# Nanobody mutations against an MJ1316 domain protein

The target is the MJ1316 RNA cyclic group end recognition domain-containing protein from Methanomicrobia.

Target sequence: MGREKGDRMAEFDKGRRHPREILNEIKWRGLDMERCEIEVLHRGAPKDRITLKGSEISLGRSFFARGETMIPYHRILRIWYDGRTVYSRAAR

Starting nanobody, numbered sequentially along the chain: QVQLQESGGGLVQAGGSLRLSCVASGRTISDDANVWFRQAPGKERKFVAAIRGGGTYNAESVKGRFTISRDNAKNTVHLQMNSLKPEDTAVYYCHSVNHRLGLSYWGKGTQVTVSS

Every structure and binding effect described here is a computer prediction, not a measurement.

## CDR2 and the edge of CDR3

Round 1. Binder Arg52 hydrogen-bonds to the backbone of target Lys27 and rests against target Trp28, while binder Leu103 grazes target Glu4. Is mutating arginine 52 to isoleucine and leucine 103 to histidine an upgrade?

Result: No, a large predicted downgrade, so the starting design remains the current lead. No reliable pose emerges. Isoleucine's side chain cannot hydrogen-bond, which may matter, but either mutation could be responsible.

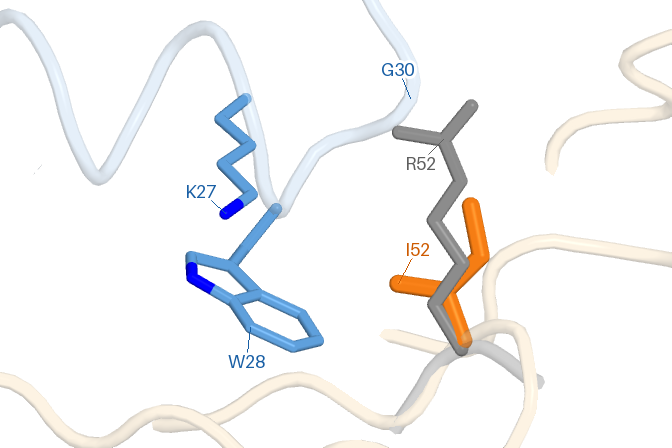
Arginine 52 to isoleucine is overlaid on the earlier pose, with the old side chain gray, the new one orange, and target Lys27, Trp28 and Gly30 blue. In every panel, a dashed line is a polar contact in that particular model; a bond that most other predictions lack is treated as absent in the text.

Round 2. Binder Gly55 just reaches target Trp28. Does changing glycine 55 to lysine improve predicted binding?

Result: No, a severe regression is predicted. The variant cannot be placed with confidence. Perhaps the loop needs glycine's flexibility or has no room for a side chain.

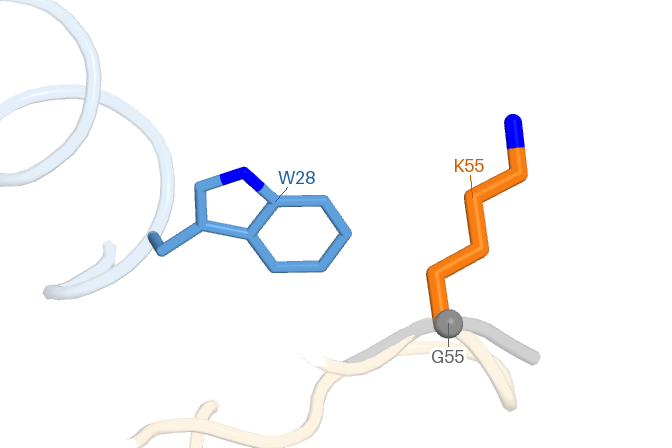
Glycine 55 to lysine is overlaid on the earlier pose beside target Trp28.

Round 3. Binder Arg52 engages target Lys27 and Trp28. With arginine 52 to glutamine alone, is the nanobody expected to hold on as well as before?

Result: No, it is predicted to hold on less well. Its pose is uncertain, but the shorter, neutral glutamine may miss the target backbone that arginine reaches.

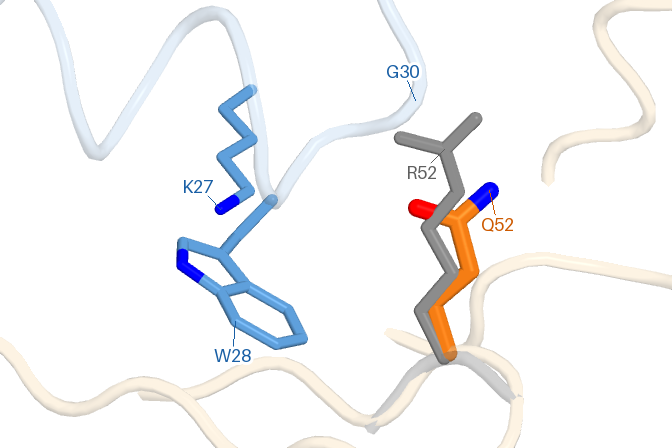
Arginine 52 to glutamine is overlaid on the earlier pose near target Lys27, Trp28 and Gly30.

Round 4. Binder Ala59, in CDR2, has no consistent contact with the target. Can the alanine 59 to valine variant out-bind the current lead in the model?

Result: Yes, it is predicted to, and it becomes the current lead. Val59 only brushes target Glu21, which hardly explains the gain.

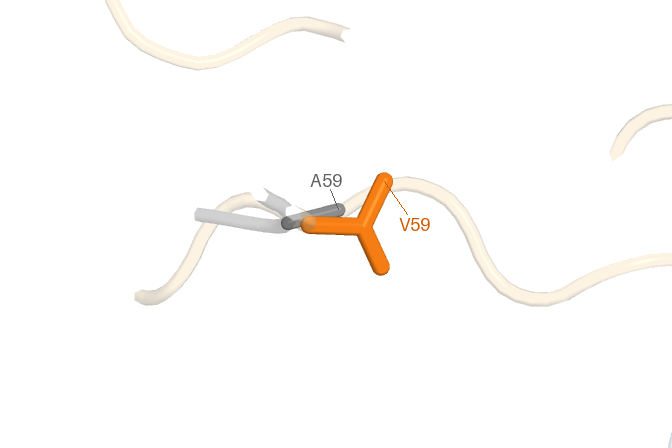
Alanine 59 to valine is shown with no target residue close enough to draw.

Round 5. Binder Ala50 lies against target Trp28, which binder Gly55 skims. Does combining alanine 50 to glycine with glycine 55 to glutamine reduce predicted affinity?

Result: Yes, predicted affinity drops sharply, and no dependable pose is found. Removing a methyl group beside the tryptophan ring could hurt, as could replacing the flexible Gly55.

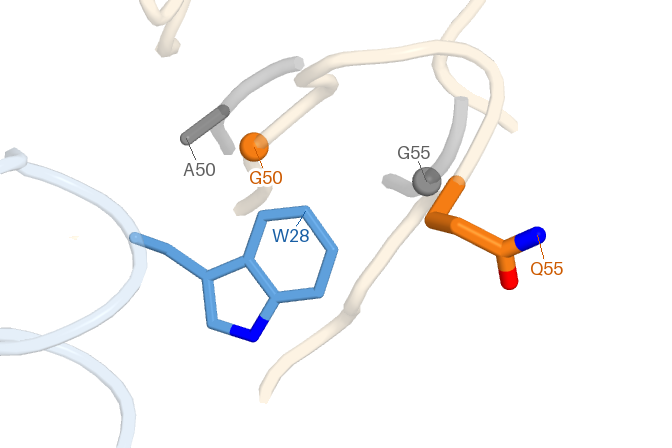
Alanine 50 to glycine and glycine 55 to glutamine appear with target Trp28.

## CDR3 and the target's backbone

Round 6. Binder Ser104 pairs backbone to backbone with target Glu4 and also hydrogen-bonds to it separately. If we mutate serine 104 to glutamate, do we lose predicted affinity?

Result: Yes, computed affinity falls. Glu104 loses those bonds and only grazes target Lys5, Gly6 and Asp7. A negative charge probably sits poorly near the target's acidic Glu4 and Asp7.

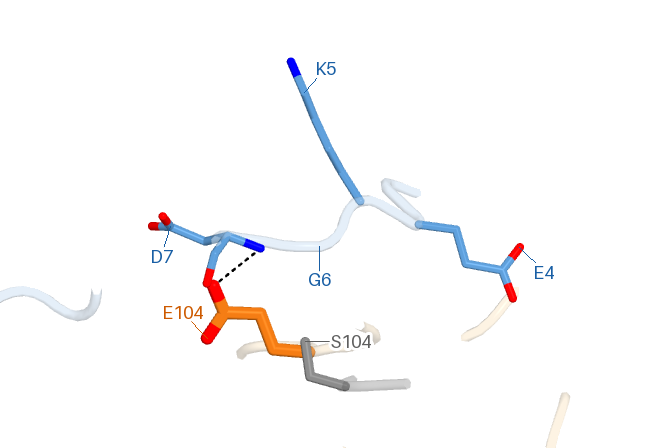
Serine 104 to glutamate appears with target Glu4, Lys5, Gly6 and Asp7.

Round 7. Binder Tyr57 leans on target Asn24 and Trp28, while binder Ser104 bonds to target Glu4. Is tyrosine 57 to glycine plus serine 104 to glycine an upgrade?

Result: No, a major predicted downgrade, with no trustworthy pose. Stripping away both side chains probably costs packing and loosens the loops, though the effects cannot be separated.

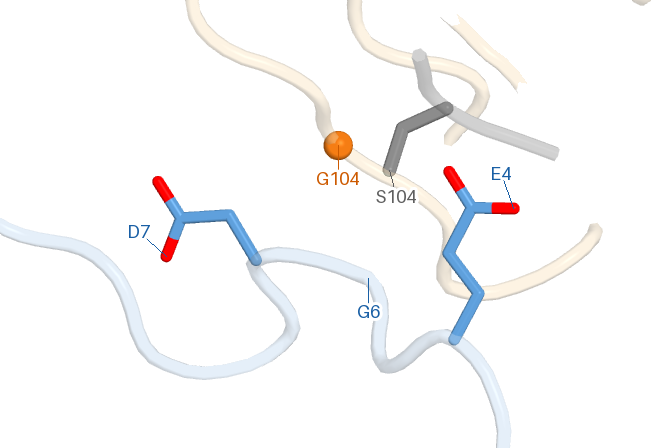
Serine 104 to glycine appears with target Glu4, Gly6 and Asp7.

Round 8. Binder Val97 sits against target Gly30. Does valine 97 to threonine represent an improvement in modelled binding?

Result: No; predicted binding is about the same, and the current lead keeps valine. Thr97 lightly touches target Arg29 and Gly30. Threonine resembles valine in shape, and its hydroxyl apparently finds no steady partner on the target.

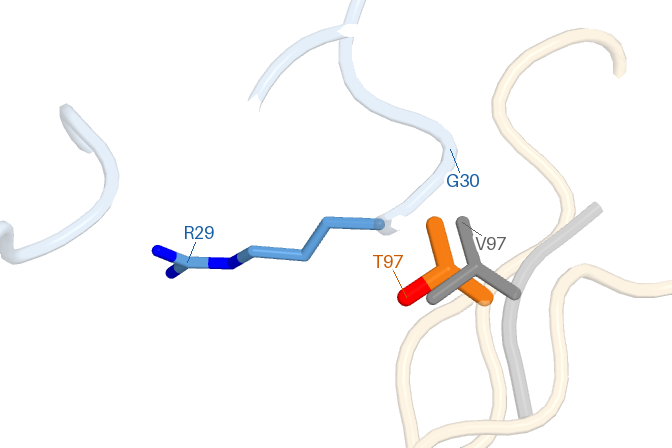
Valine 97 to threonine appears with target Arg29 and Gly30.

## Around target Trp28

Round 9. Binder Gly55 and Thr56 both make glancing contact with target Trp28. With glycine 55 to serine and threonine 56 to histidine, is the nanobody expected to hold on as well as before?

Result: No, its predicted hold is far weaker, and its placement is unresolved. This fits a need for glycine at position 55, although the bulky histidine could also be the cause.

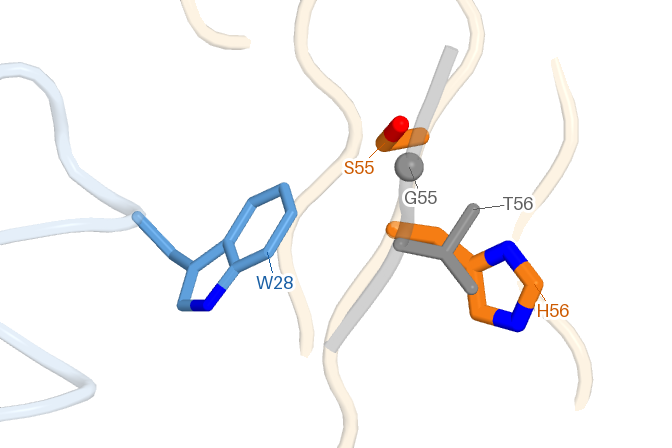
Glycine 55 to serine and threonine 56 to histidine appear beside target Trp28.

Round 10. Binder Tyr57 covers Asn24 and Trp28 on a target helix. Can the tyrosine 57 to asparagine variant out-bind the current lead in the model?

Result: No, it is predicted to fall far short. No convincing pose emerges. A small polar amide probably cannot replace the broad packing surface of an aromatic ring.

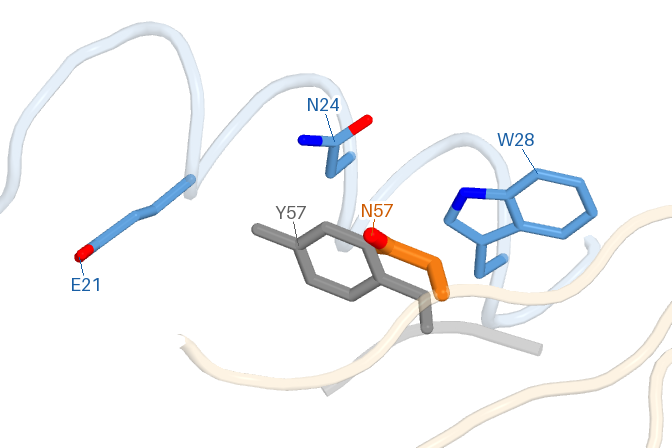
Tyrosine 57 to asparagine appears with target Glu21, Asn24 and Trp28.

Round 11. Binder Tyr57 rests on target Asn24 and Trp28, and in the current lead Leu103 brushes target Arg3. Does tyrosine 57 to tryptophan with leucine 103 to isoleucine reduce predicted affinity?

Result: Yes, modelled affinity decreases. Trp57 keeps the same packing partners and Ile103 settles more fully against target Arg3, so the contacts do not explain the loss.

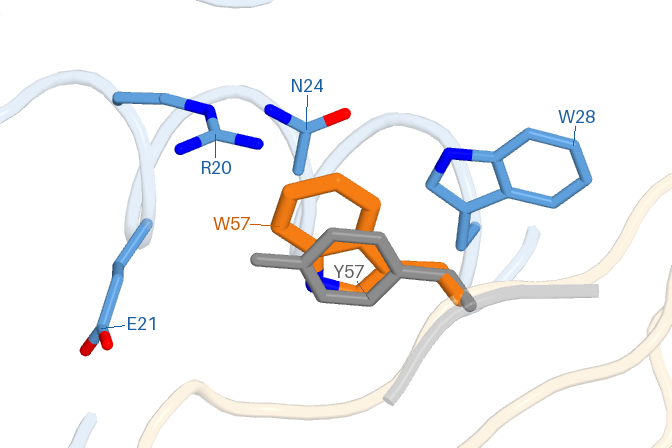
Tyrosine 57 to tryptophan appears with target Arg20, Glu21, Asn24 and Trp28.

Round 12. Binder Thr56 skims target Trp28, while binder His99 hydrogen-bonds to the backbone of target Gly30 and lies against target Asp32. If we mutate threonine 56 to aspartate and histidine 99 to tyrosine, do we lose predicted affinity?

Result: Yes, predicted affinity falls steeply, leaving no reliable pose. Tyrosine may be too long to reproduce histidine's hydrogen bond, or aspartate's charge may disturb CDR2.

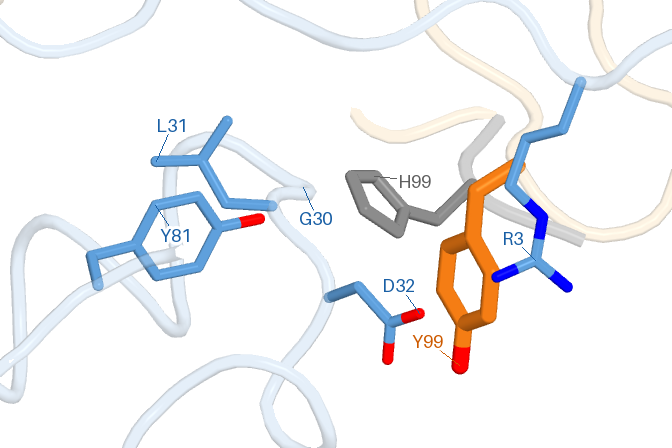
Histidine 99 to tyrosine appears with target Arg3, Gly30, Leu31, Asp32 and Tyr81.

Round 13. Binder Ala50 nestles against target Trp28. Is alanine 50 to glutamate an upgrade?

Result: No, a large downgrade is predicted. The complex cannot be modelled confidently. A space suited to a methyl group probably cannot take a longer, charged side chain that prefers water.

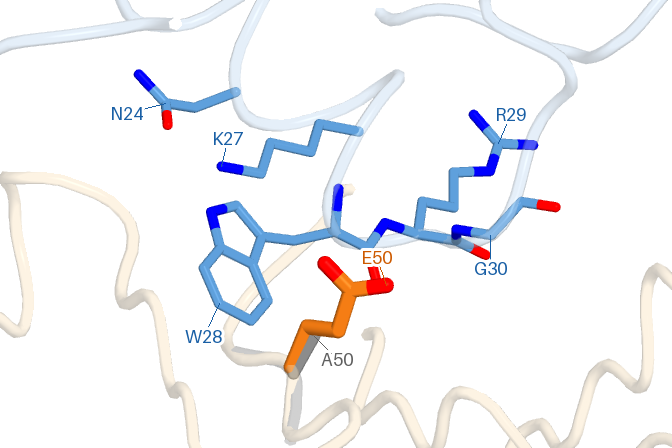
Alanine 50 to glutamate is overlaid on the earlier pose among target Asn24, Lys27, Trp28, Arg29 and Gly30.

Round 14. Binder Tyr57 presses against target Asn24 and Trp28. Does tyrosine 57 to methionine improve predicted binding?

Result: No, the prediction is a major regression, without a settled pose. Methionine is hydrophobic but flexible, so the site seems to need a flat, rigid ring rather than just any nonpolar group.

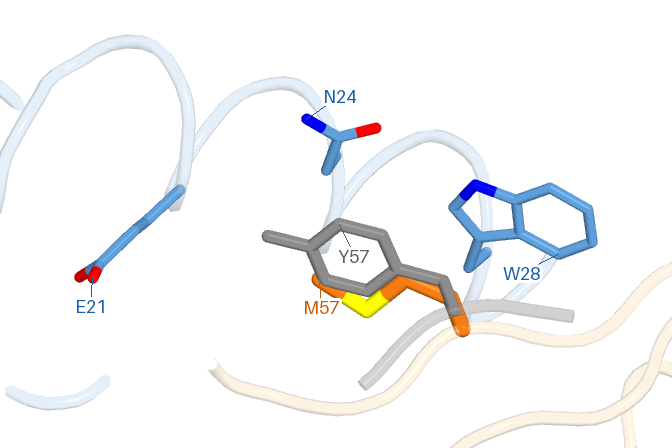
Tyrosine 57 to methionine appears with target Glu21, Asn24 and Trp28.

## The target's N-terminus and helix end

Round 15. In the binder's CDR3, His95 has no lasting target contact, and Tyr105 lies against target Arg3. With histidine 95 to leucine and tyrosine 105 to glutamine, is the nanobody expected to hold on as well as before?

Result: No, it is predicted to hold on much less well. Leu95 just reaches target Arg29, and Gln105 makes no steady contact. Losing the aromatic packing may be costly, though replacing His95 could also reshape the loop.

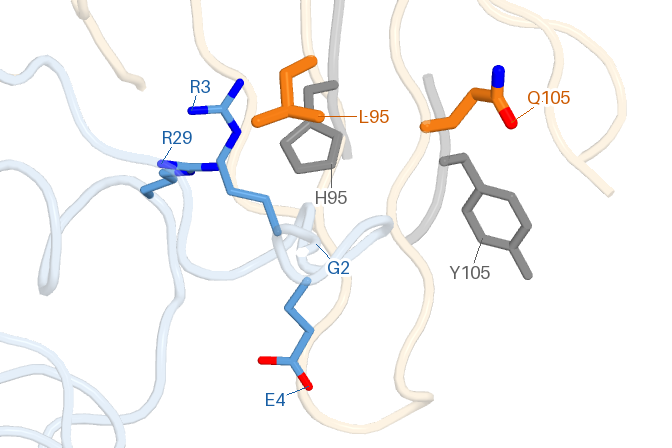
Tyrosine 105 to glutamine and histidine 95 to leucine appear with target Gly2, Arg3, Glu4 and Arg29.

Round 16. Binder Arg52 bonds to the backbone of target Lys27 and flanks target Trp28, while binder Val97 rests on target Gly30. Can a variant with arginine 52 to lysine and valine 97 to asparagine out-bind the current lead in the model?

Result: Yes, it is predicted to, and both mutations join Val59 in the current lead. Lys52 preserves arginine's contacts, and Asn97 hydrogen-bonds to the backbone of target Arg29 and Gly30. An amide suits the exposed backbone at a helix end, which plausibly explains the gain, but neither mutation is tested alone.

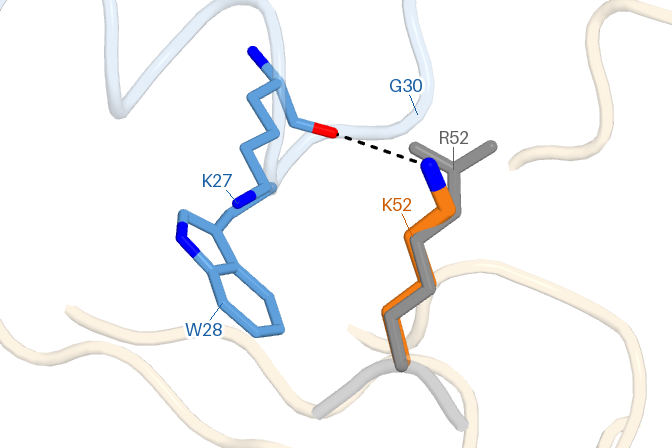
Arginine 52 to lysine appears with target Lys27, Trp28 and Gly30.

Round 17. Binder Thr56 grazes target Trp28, and binder Tyr57 lies across target Asn24 and Trp28. Does threonine 56 to serine with tyrosine 57 to glutamine reduce predicted affinity?

Result: Yes, computed affinity decreases greatly. Both new residues keep the old partners, but binder Lys52 loses its hydrogen bond to target Lys27. Binder Glu44 trades its bond to the backbone of target Lys14 for a salt bridge with that residue and escapes the like charge of target Asp13. Binder Lys46 gains a salt bridge to target Asp13, and binder Phe47 gains packing against target Arg29. These framework gains apparently cannot offset a poorer fit in CDR2.

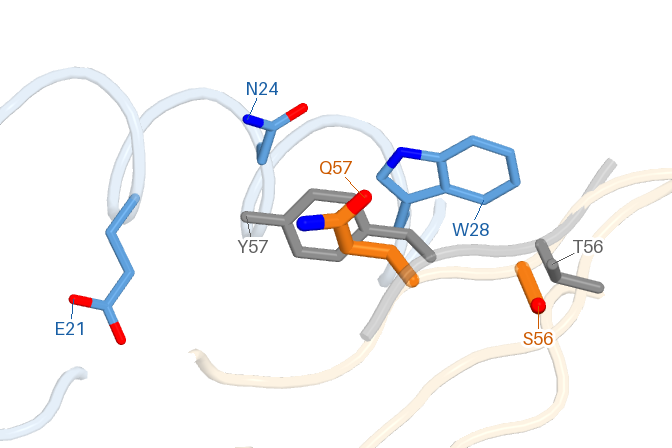
Tyrosine 57 to glutamine and threonine 56 to serine appear with target Glu21, Asn24 and Trp28.

Round 18. Binder Val59 brushes target Glu21, and binder Asn97 bonds to the backbone of target Arg29 and Gly30. If we mutate valine 59 to tyrosine and asparagine 97 to glutamine, do we lose predicted affinity?

Result: Yes, predicted affinity falls sharply, and the pose is uncertain. Glutamine's extra methylene may push the amide out of position, or tyrosine may crowd position 59.

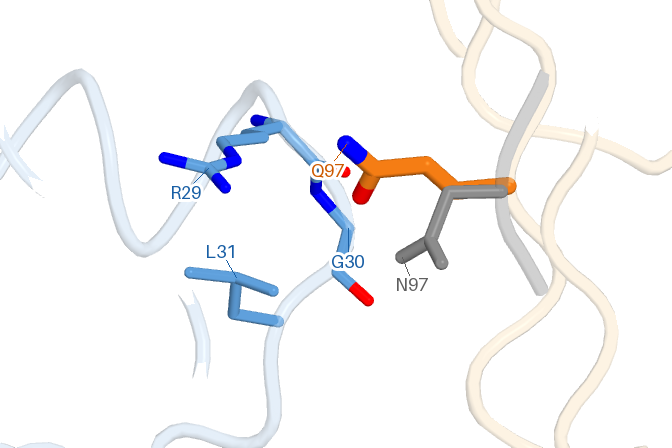
Asparagine 97 to glutamine is overlaid on the earlier pose near target Arg29, Gly30 and Leu31.

## The whole interface

The best design overall comes from round 16 and carries arginine 52 to lysine, alanine 59 to valine and valine 97 to asparagine. It is predicted to bind far better than the starting nanobody, with moderate confidence in the modelled interface.

Final sequence: QVQLQESGGGLVQAGGSLRLSCVASGRTISDDANVWFRQAPGKERKFVAAIKGGGTYNVESVKGRFTISRDNAKNTVHLQMNSLKPEDTAVYYCHSNNHRLGLSYWGKGTQVTVSS

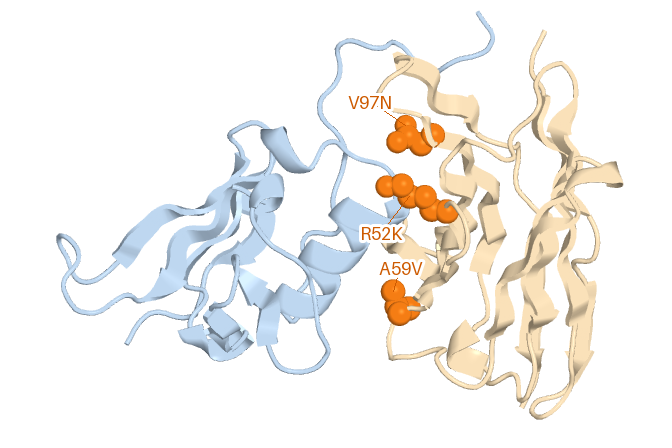
The final complex shows the target in pale blue and the binder in pale orange, with side chains that differ from the start as orange spheres.

The predictions favor a binder that surrounds target Trp28 with a small Ala50, an aromatic Tyr57 and a long, positive side chain at position 52 that also reaches the backbone of target Lys27. Binder Ala33, Val35 and Phe37 supply nonpolar packing against target Arg29. Valine is favored over alanine at binder position 59, for unclear reasons.

In CDR3, they favor the short amide of Asn97, at least alongside Lys52, to meet the backbone of target Arg29 and Gly30. Binder His99 lies against target Leu31 and Asp32, while binder Gly102, Ser104, Tyr105 and the adjoining Trp106 engage the target's N-terminus through hydrogen bonds and aromatic packing.

The predictions argue against nonaromatic residues at binder position 57, glutamate at 50 or 104, glutamine at 52, and replacing Gly55. They also suggest that extra framework salt bridges are no substitute for a close fit around target Trp28.